Researcher: The target is ribosomal protein L22e, a component of the large ribosomal subunit. Its site lies largely on loops, and the binder is an 84-residue helical miniprotein.

Target sequence: MEKTEENLRTYTVNFASQVKDGLITPEDVISYLQSKMKVKNCLKIAAREISFKDNASAIDIVSKEGNIKKRNMKLYLKRYLRTKSLSNFIKVSGDNKDGFSFVYINAVDDAEE

Starting binder: SSSEGAAAIAALQREIRRLLRRAKRSDPEEIRRILREMKDRVVELLRNDDLSDEDREIIIILYRVFIRLFEMIREKAERRERRQ

Here is the predicted structure of the unmutated complex.
């Protein structure tokens, strides 16, 4: 059995509109995630095993497959927005792969239903 | 943040949602008044010397997001008027 490098998983989070509007910086998102994300219930393991890339209007979050479930990644991002009191106005939208975007509710109408 | 700051932030969030809903159905004169009302409210909130720097930052962020969302509603309303 050939020993191979463990598979890496990359989540991408796009928030270009919020950077342009002065609401969010990549540095602040990364700092928050570094302070909160755990691997095997341990912040120090997460600090060692998770890498962040600042792409100016987005970030990449890189770790070994299995360290961070997509659902848990989404929860971390929602909690970030809550700490900024933005959670009622900006939603986390996930795609069918490993991408996320912060999306204004676009004044989503409380439709008369 | 303090309990007073948290309450002010929550109240501002509720007011932003109410004003955005109102702006959706408003003519330009009322929209201008809504913009003035929110600006005045934020200025008054920021006069509270007991607010932490963190709470002040959040209030400013909420004002910025209000302006962005309001611009989106306004653009939508202007497109409807041109089609009529």
């Amino acid at each position: 059995m050939e020993k191979t490098e463990e598979n890496l998983r990359t989540y991408t989070v796009n928030f270009a509109s919020q950077v342009k509007d002065g609401l969010i910086t990549p540095e602040d998102v990364i700092s928050y995630l570094q302070s909160k994300m755990k691997v095997k219930n341990c912040l120090k393991i997460a600090a060692r095993e998770i890498s962040f890339k600042d792409n100016a209007s987005a970030i990449d979050i890189v770790s070994k497959e299995g360290n961070i479930k997509k659902r848990n990644m989404k929860l971390y991002l929602k909690r970030y927005l809550r700490t900024k009191s933005l959670s009622n106005f900006i939603k986390v939208s996930g795609d069918n792969k490993d991408g996320f975007s912060f999306v204004y509710i676009n004044a989503v109408d409380d439709a008369e239903e | 943040s303090s309990s007073e700051g948290a309450a002010a932030i929550a109240a501002l969030q509720r007011e932003i949602r109410r004003l955005l809903r109102r702006a959706k159905r408003s003519d330009p004169e009322e929209i201008r008044r809504i913009l003035r009302e929110m600006k005045d409210r934020v200025v008054e909130l920021l006069r509270n010397d007991d607010l932490s720097d963190e709470d002040r930052e959040i209030i400013i962020i909420l004002y910025r997001v209000f302006i962005r969302l309001f611009e989106m509603i306004r653009e939508k309303a202007e497109r409807r008027e041109r089609r009529q």

Modeller: Every structure and effect on binding here is a computed estimate, presumably reasonable but never measured. The binder's first and third helices face a hydrophobic patch formed by the target's L23, L86, F89 and Y104. Swaps are always in the binder, and the residues they touch are the target's. Each mutant is compared with its parent, the best design so far.

Researcher: What about I9M, I58L and I61M? I9 grazes S85, I58 grazes T83 through S85, and I61 rests on L86.

Modeller: Computed binding goes down. M61 adds L23, but M9 has no steady partner and L58 only brushes K84. Binder Q13 trades its hydrogen bond to the S85 backbone for one to N88, while binder L62 and R64 lose some packing, suggesting that the helices sit differently.

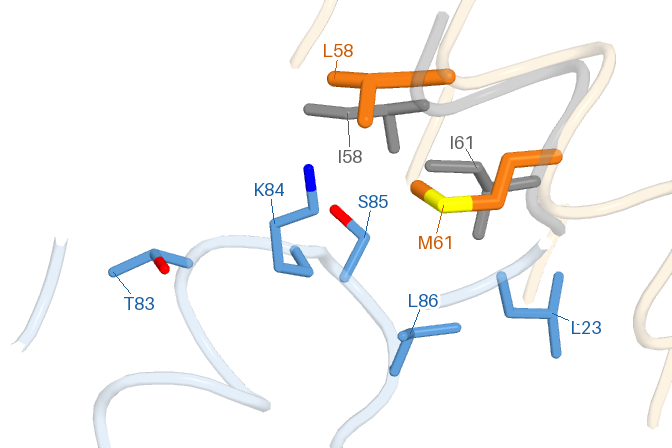
I61M and I58L near target L23, K84 and L86, with old side chains gray, new ones orange and target residues blue. Here and below, any dashes link polar atoms that lie close in one sampled model; only those that persist from model to model count as bonds in the text.

Researcher: And R17Y with V65I? R17 lies against F89, and V65 sits among L23, L86, F89 and Y104.

Modeller: The pair is predicted to weaken binding sharply, and no reliable bound arrangement emerges. Isoleucine may crowd the snug space around V65, though the tyrosine could also be responsible.

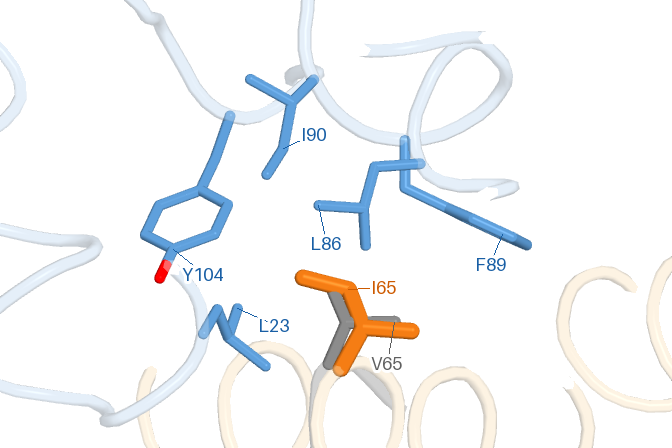
V65I among target L23, L86, F89 and Y104.

Researcher: What of Q13L with R17E? Both old residues touch F89, and Q13 hydrogen-bonds to the S85 backbone.

Modeller: Predicted binding is greatly reduced, with the binder's placement uncertain. Leucine cannot make that hydrogen bond, and glutamate offers F89 a shorter, negatively charged neighbour. Either might matter.

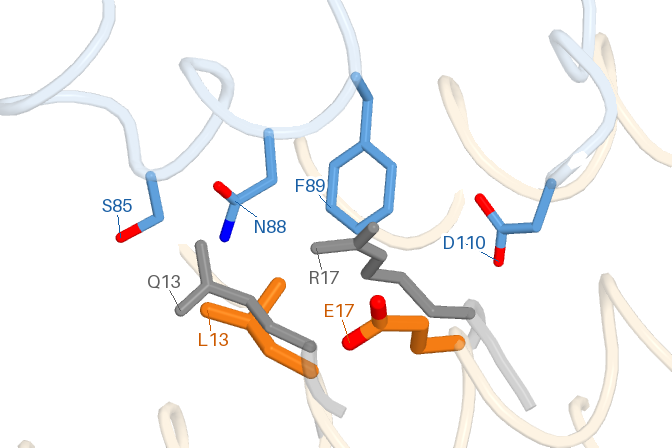
Q13L and R17E, overlaid on the parent's pose, near target S85, N88 and F89.

Researcher: How about Q13I with R68T? Q13 has the same contacts, while R68 lies on Y104 and forms a salt bridge with D21.

Modeller: This is expected to hurt badly. I13 touches N88 and F89, and T68 still reaches D21 and Y104, but the hydrogen bond and salt bridge are gone. Binder V65 also loses L86 and Y104. The polar links may help seat the hydrophobic core.

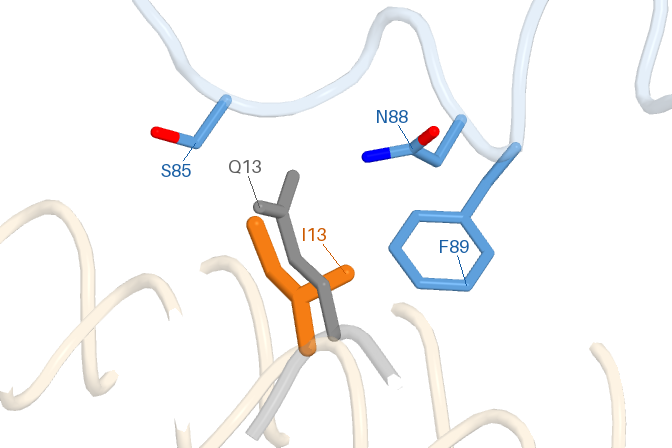
Q13I beside target S85, N88 and F89.

Researcher: Take I16L and R21F. I16 touches F89, and binder R21 has no steady partner.

Modeller: Computed binding falls steeply. L16 still touches F89 and F21 finds no lasting contact, so the contacts leave the drop unexplained.

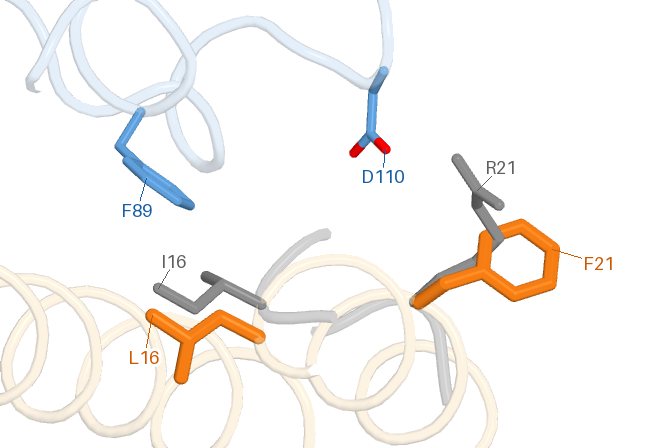
I16L and R21F with target F89 and D110.

Researcher: And E57M with L62M? E57 skims K84, and L62 lies against S85 and F89.

Modeller: They are predicted to weaken binding greatly, leaving no trustworthy pose. Flexible methionine may fit beside F89 less well than leucine, but the swaps cannot be separated.

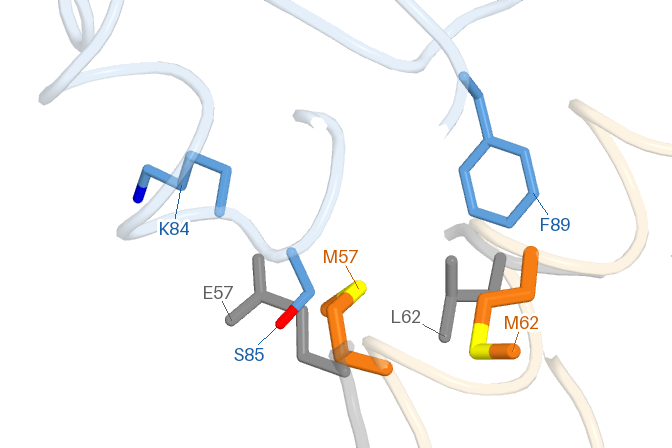
L62M and E57M near target K84, S85 and F89.

Researcher: What about V65A with L69I? V65 sits amid the hydrophobic patch, and L69 touches F89 and Y104.

Modeller: Predicted binding is much reduced. I69 keeps both partners, but A65 loses L86 and Y104, and binder Q13 loses its hydrogen bond. Alanine probably leaves the centre underfilled.

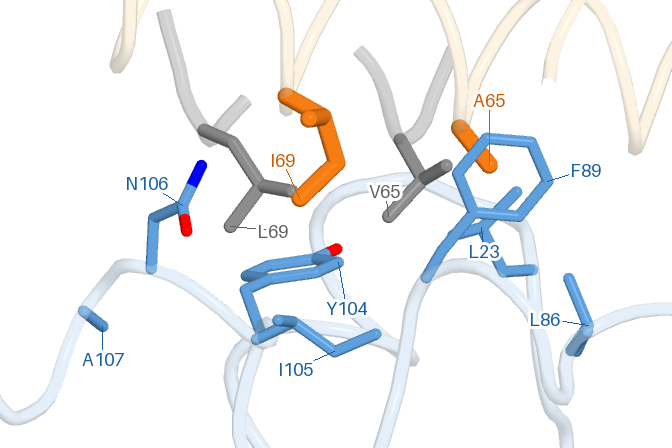
V65A and L69I facing target L23, L86, F89 and Y104.

Researcher: Now R17M, K24A and L69I. R17 touches F89, K24 forms a salt bridge with D109, and L69 touches F89 and Y104.

Modeller: Computed binding goes up, and this mutant becomes the parent. M17 and I69 keep the old partners and both add I105, plausibly extending the hydrophobic packing enough to outweigh the lost salt bridge. No swap earns the credit alone, though L69I's presence here points to V65A as the earlier problem.

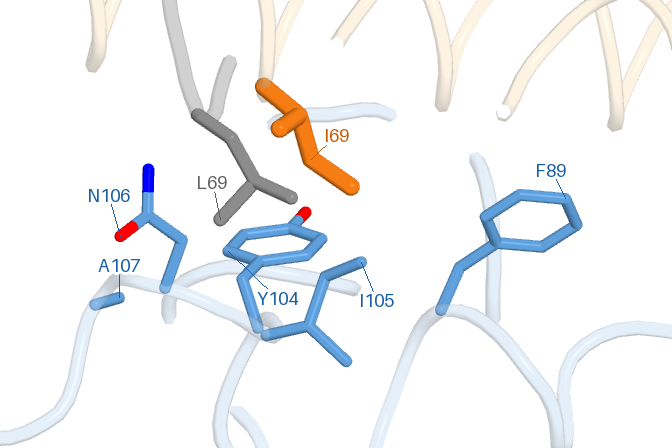
L69I beside target F89, Y104 and I105.

Researcher: What about I58V with I69V? I58 brushes K84 and S85, and I69 touches F89, Y104 and I105.

Modeller: Together they are expected to hurt considerably. V58 just skims S85, V69 retains only Y104, and binder V65 loses Y104. Valine seems too short at position 69.

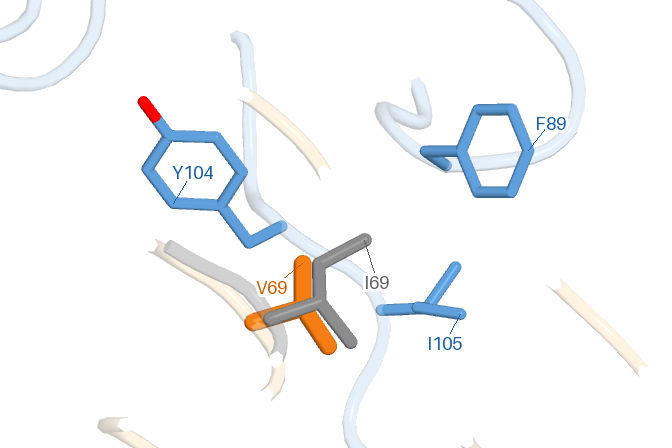
I69V with target F89, Y104 and I105.

Researcher: And I58L, L62M and I73E? I58 brushes K84 and S85, L62 touches F89, and I73 has no steady partner in this parent.

Modeller: Computed binding drops a long way. E73 reaches A107, but M62 leaves F89, binder I61 and V65 lose L86, and binder R64 loses its hydrogen bond to the G22 backbone. Both mutants carrying L62M fare poorly, which casts suspicion on it without isolating it.

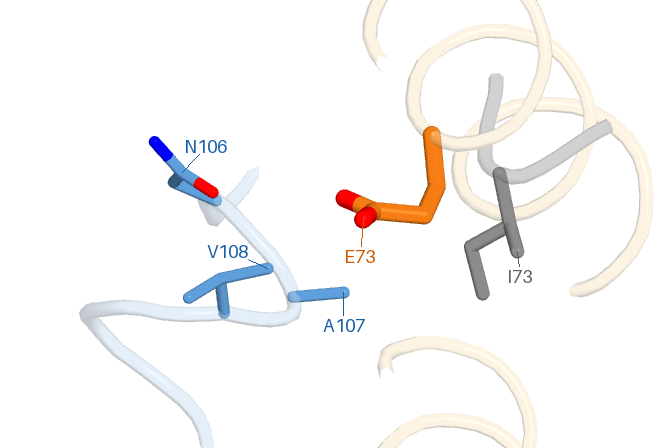
I73E near target N106, A107 and V108.

Researcher: How about Q13E with I58T? Q13 bonds to the S85 backbone and touches F89, while I58 brushes K84 and S85.

Modeller: The pair is predicted to strengthen binding and is carried forward. E13 keeps F89 and hydrogen-bonds to N88, while T58 only grazes S85. Glutamate may suit a spot where asparagine can donate a hydrogen bond, and threonine may suit the exposed rim. Their shares are unknown.

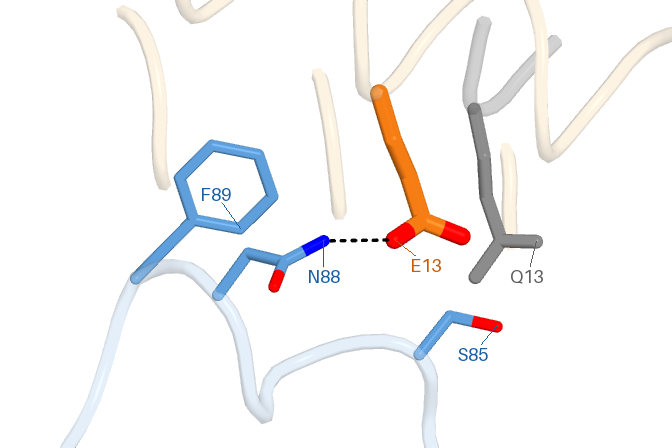
Q13E beside target S85, N88 and F89.

Researcher: What of I9L with I73L? I9 skims S85, and I73 now rests on A107 and V108.

Modeller: Predicted binding is sharply reduced. L9 has no steady contact, and L73 keeps only V108. Isoleucine's branching may fit this loop better, though such small contact changes hardly explain the size of the fall.

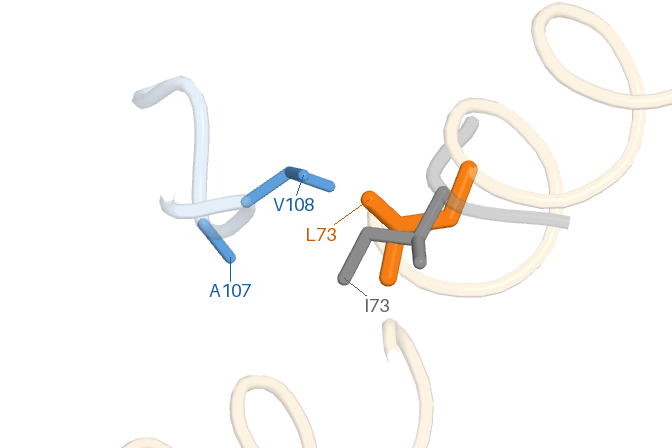
I73L next to target A107 and V108.

Researcher: And R56K with R83A? Neither old residue has a steady target contact.

Modeller: Predicted binding is essentially unchanged, and the parent stays. The new residues also stay clear of the target, which probably explains it, although binder A24 and I73 lose touch with V108.

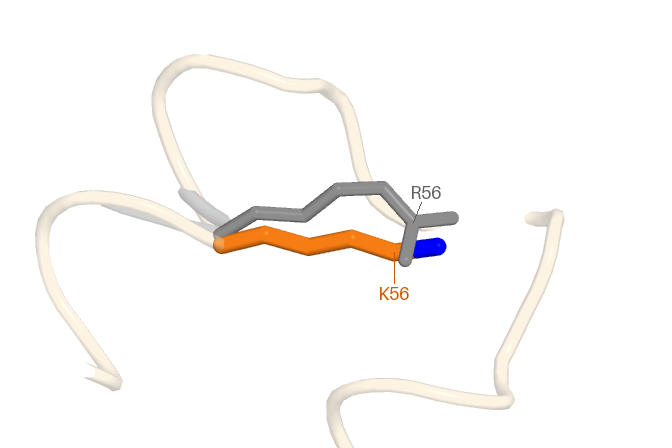
R56K, with no target residue close enough to draw.

Researcher: Take R21Y with K76A. R21 grazes A111 and E112, and K76 hydrogen-bonds to N106.

Modeller: These are expected to help, and the mutant becomes the parent. Y21 settles on A107, while A76 gives up the bond and skims V108. Binder E13, M17 and L20 gain S85, N88 and F89 respectively, suggesting that the first helix sits closer. The earlier phenylalanine at position 21 found no partner, so an aromatic ring alone may not suffice.

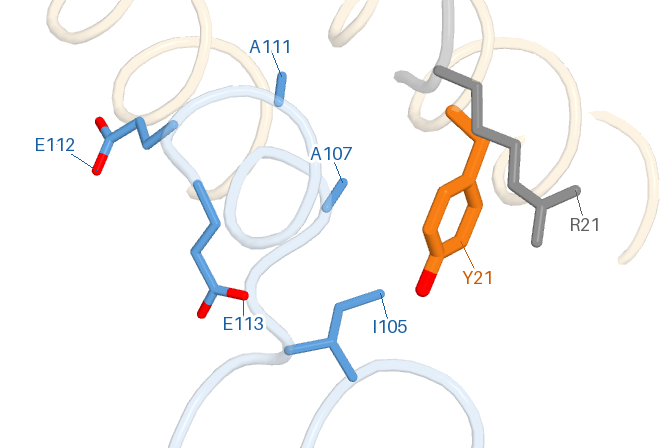
R21Y near target I105, A107, A111 and E112.

Researcher: What about Y21H, I61V and I73M? Y21 touches A107, I61 touches L23 and L86, and I73 touches A107 and V108.

Modeller: Computed binding goes down markedly. V61 keeps both partners, but H21 loses A107 and M73 loses V108. Binder M17 also leaves I105, and binder A24 leaves A107 and V108. Packing along that loop appears to loosen.

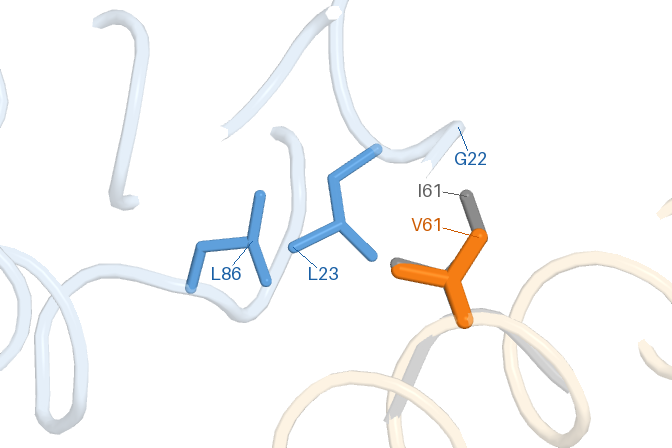
I61V beside target G22, L23 and L86.

Researcher: And A24I with R68E? A24 lies against A107 and V108, while R68 touches Y104 and pairs with D21.

Modeller: They are predicted to weaken binding severely. The binder adopts a different pose, where neither new residue has a steady contact. Glutamate would probably repel D21, and isoleucine may be too bulky at position 24.

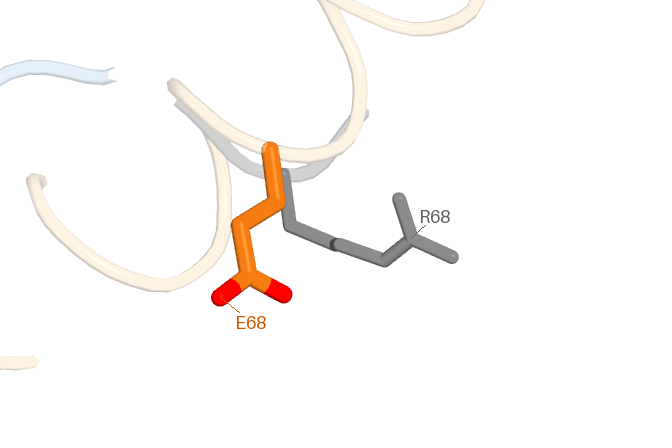
R68E, with the parent overlaid on the new pose and no target residue close enough to draw.

Researcher: Which design comes out best?

Modeller: The one carrying Q13E, R17M, R21Y, K24A, I58T, L69I and K76A. Its predicted binding is greatly improved over the start, and its interface is modelled with confidence.

Its sequence: SSSEGAAAIAALEREIMRLLYRAARSDPEEIRRILREMKDRVVELLRNDDLSDEDRETIIILYRVFIRIFEMIREAAERRERRQ

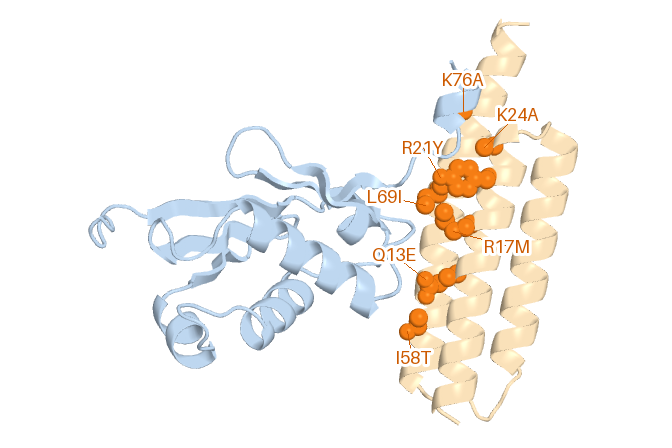
The final complex, with the target pale blue, the binder pale orange and side chains changed from the start as orange spheres.

Researcher: What does this target want from a binder?

Modeller: The predictions favor hydrophobic side chains around target F89, from binder I16, M17, L20, L62, V65 and I69. Binder I61 and V65 cover L23 and L86, M17 and I69 reach I105, and M72 rests on Y104. Along target A107 and V108, they favor tyrosine at binder position 21, a small residue at 24 and isoleucine at 73.

Polar links border this core: binder E13 to N88, R64 to the G22 backbone and R68 to D21. The predictions argue against resizing V65, shortening I69, putting methionine at 62, making 13 hydrophobic or removing the positive charge at 68. Since every mutant combines swaps, each single-position preference remains an inference.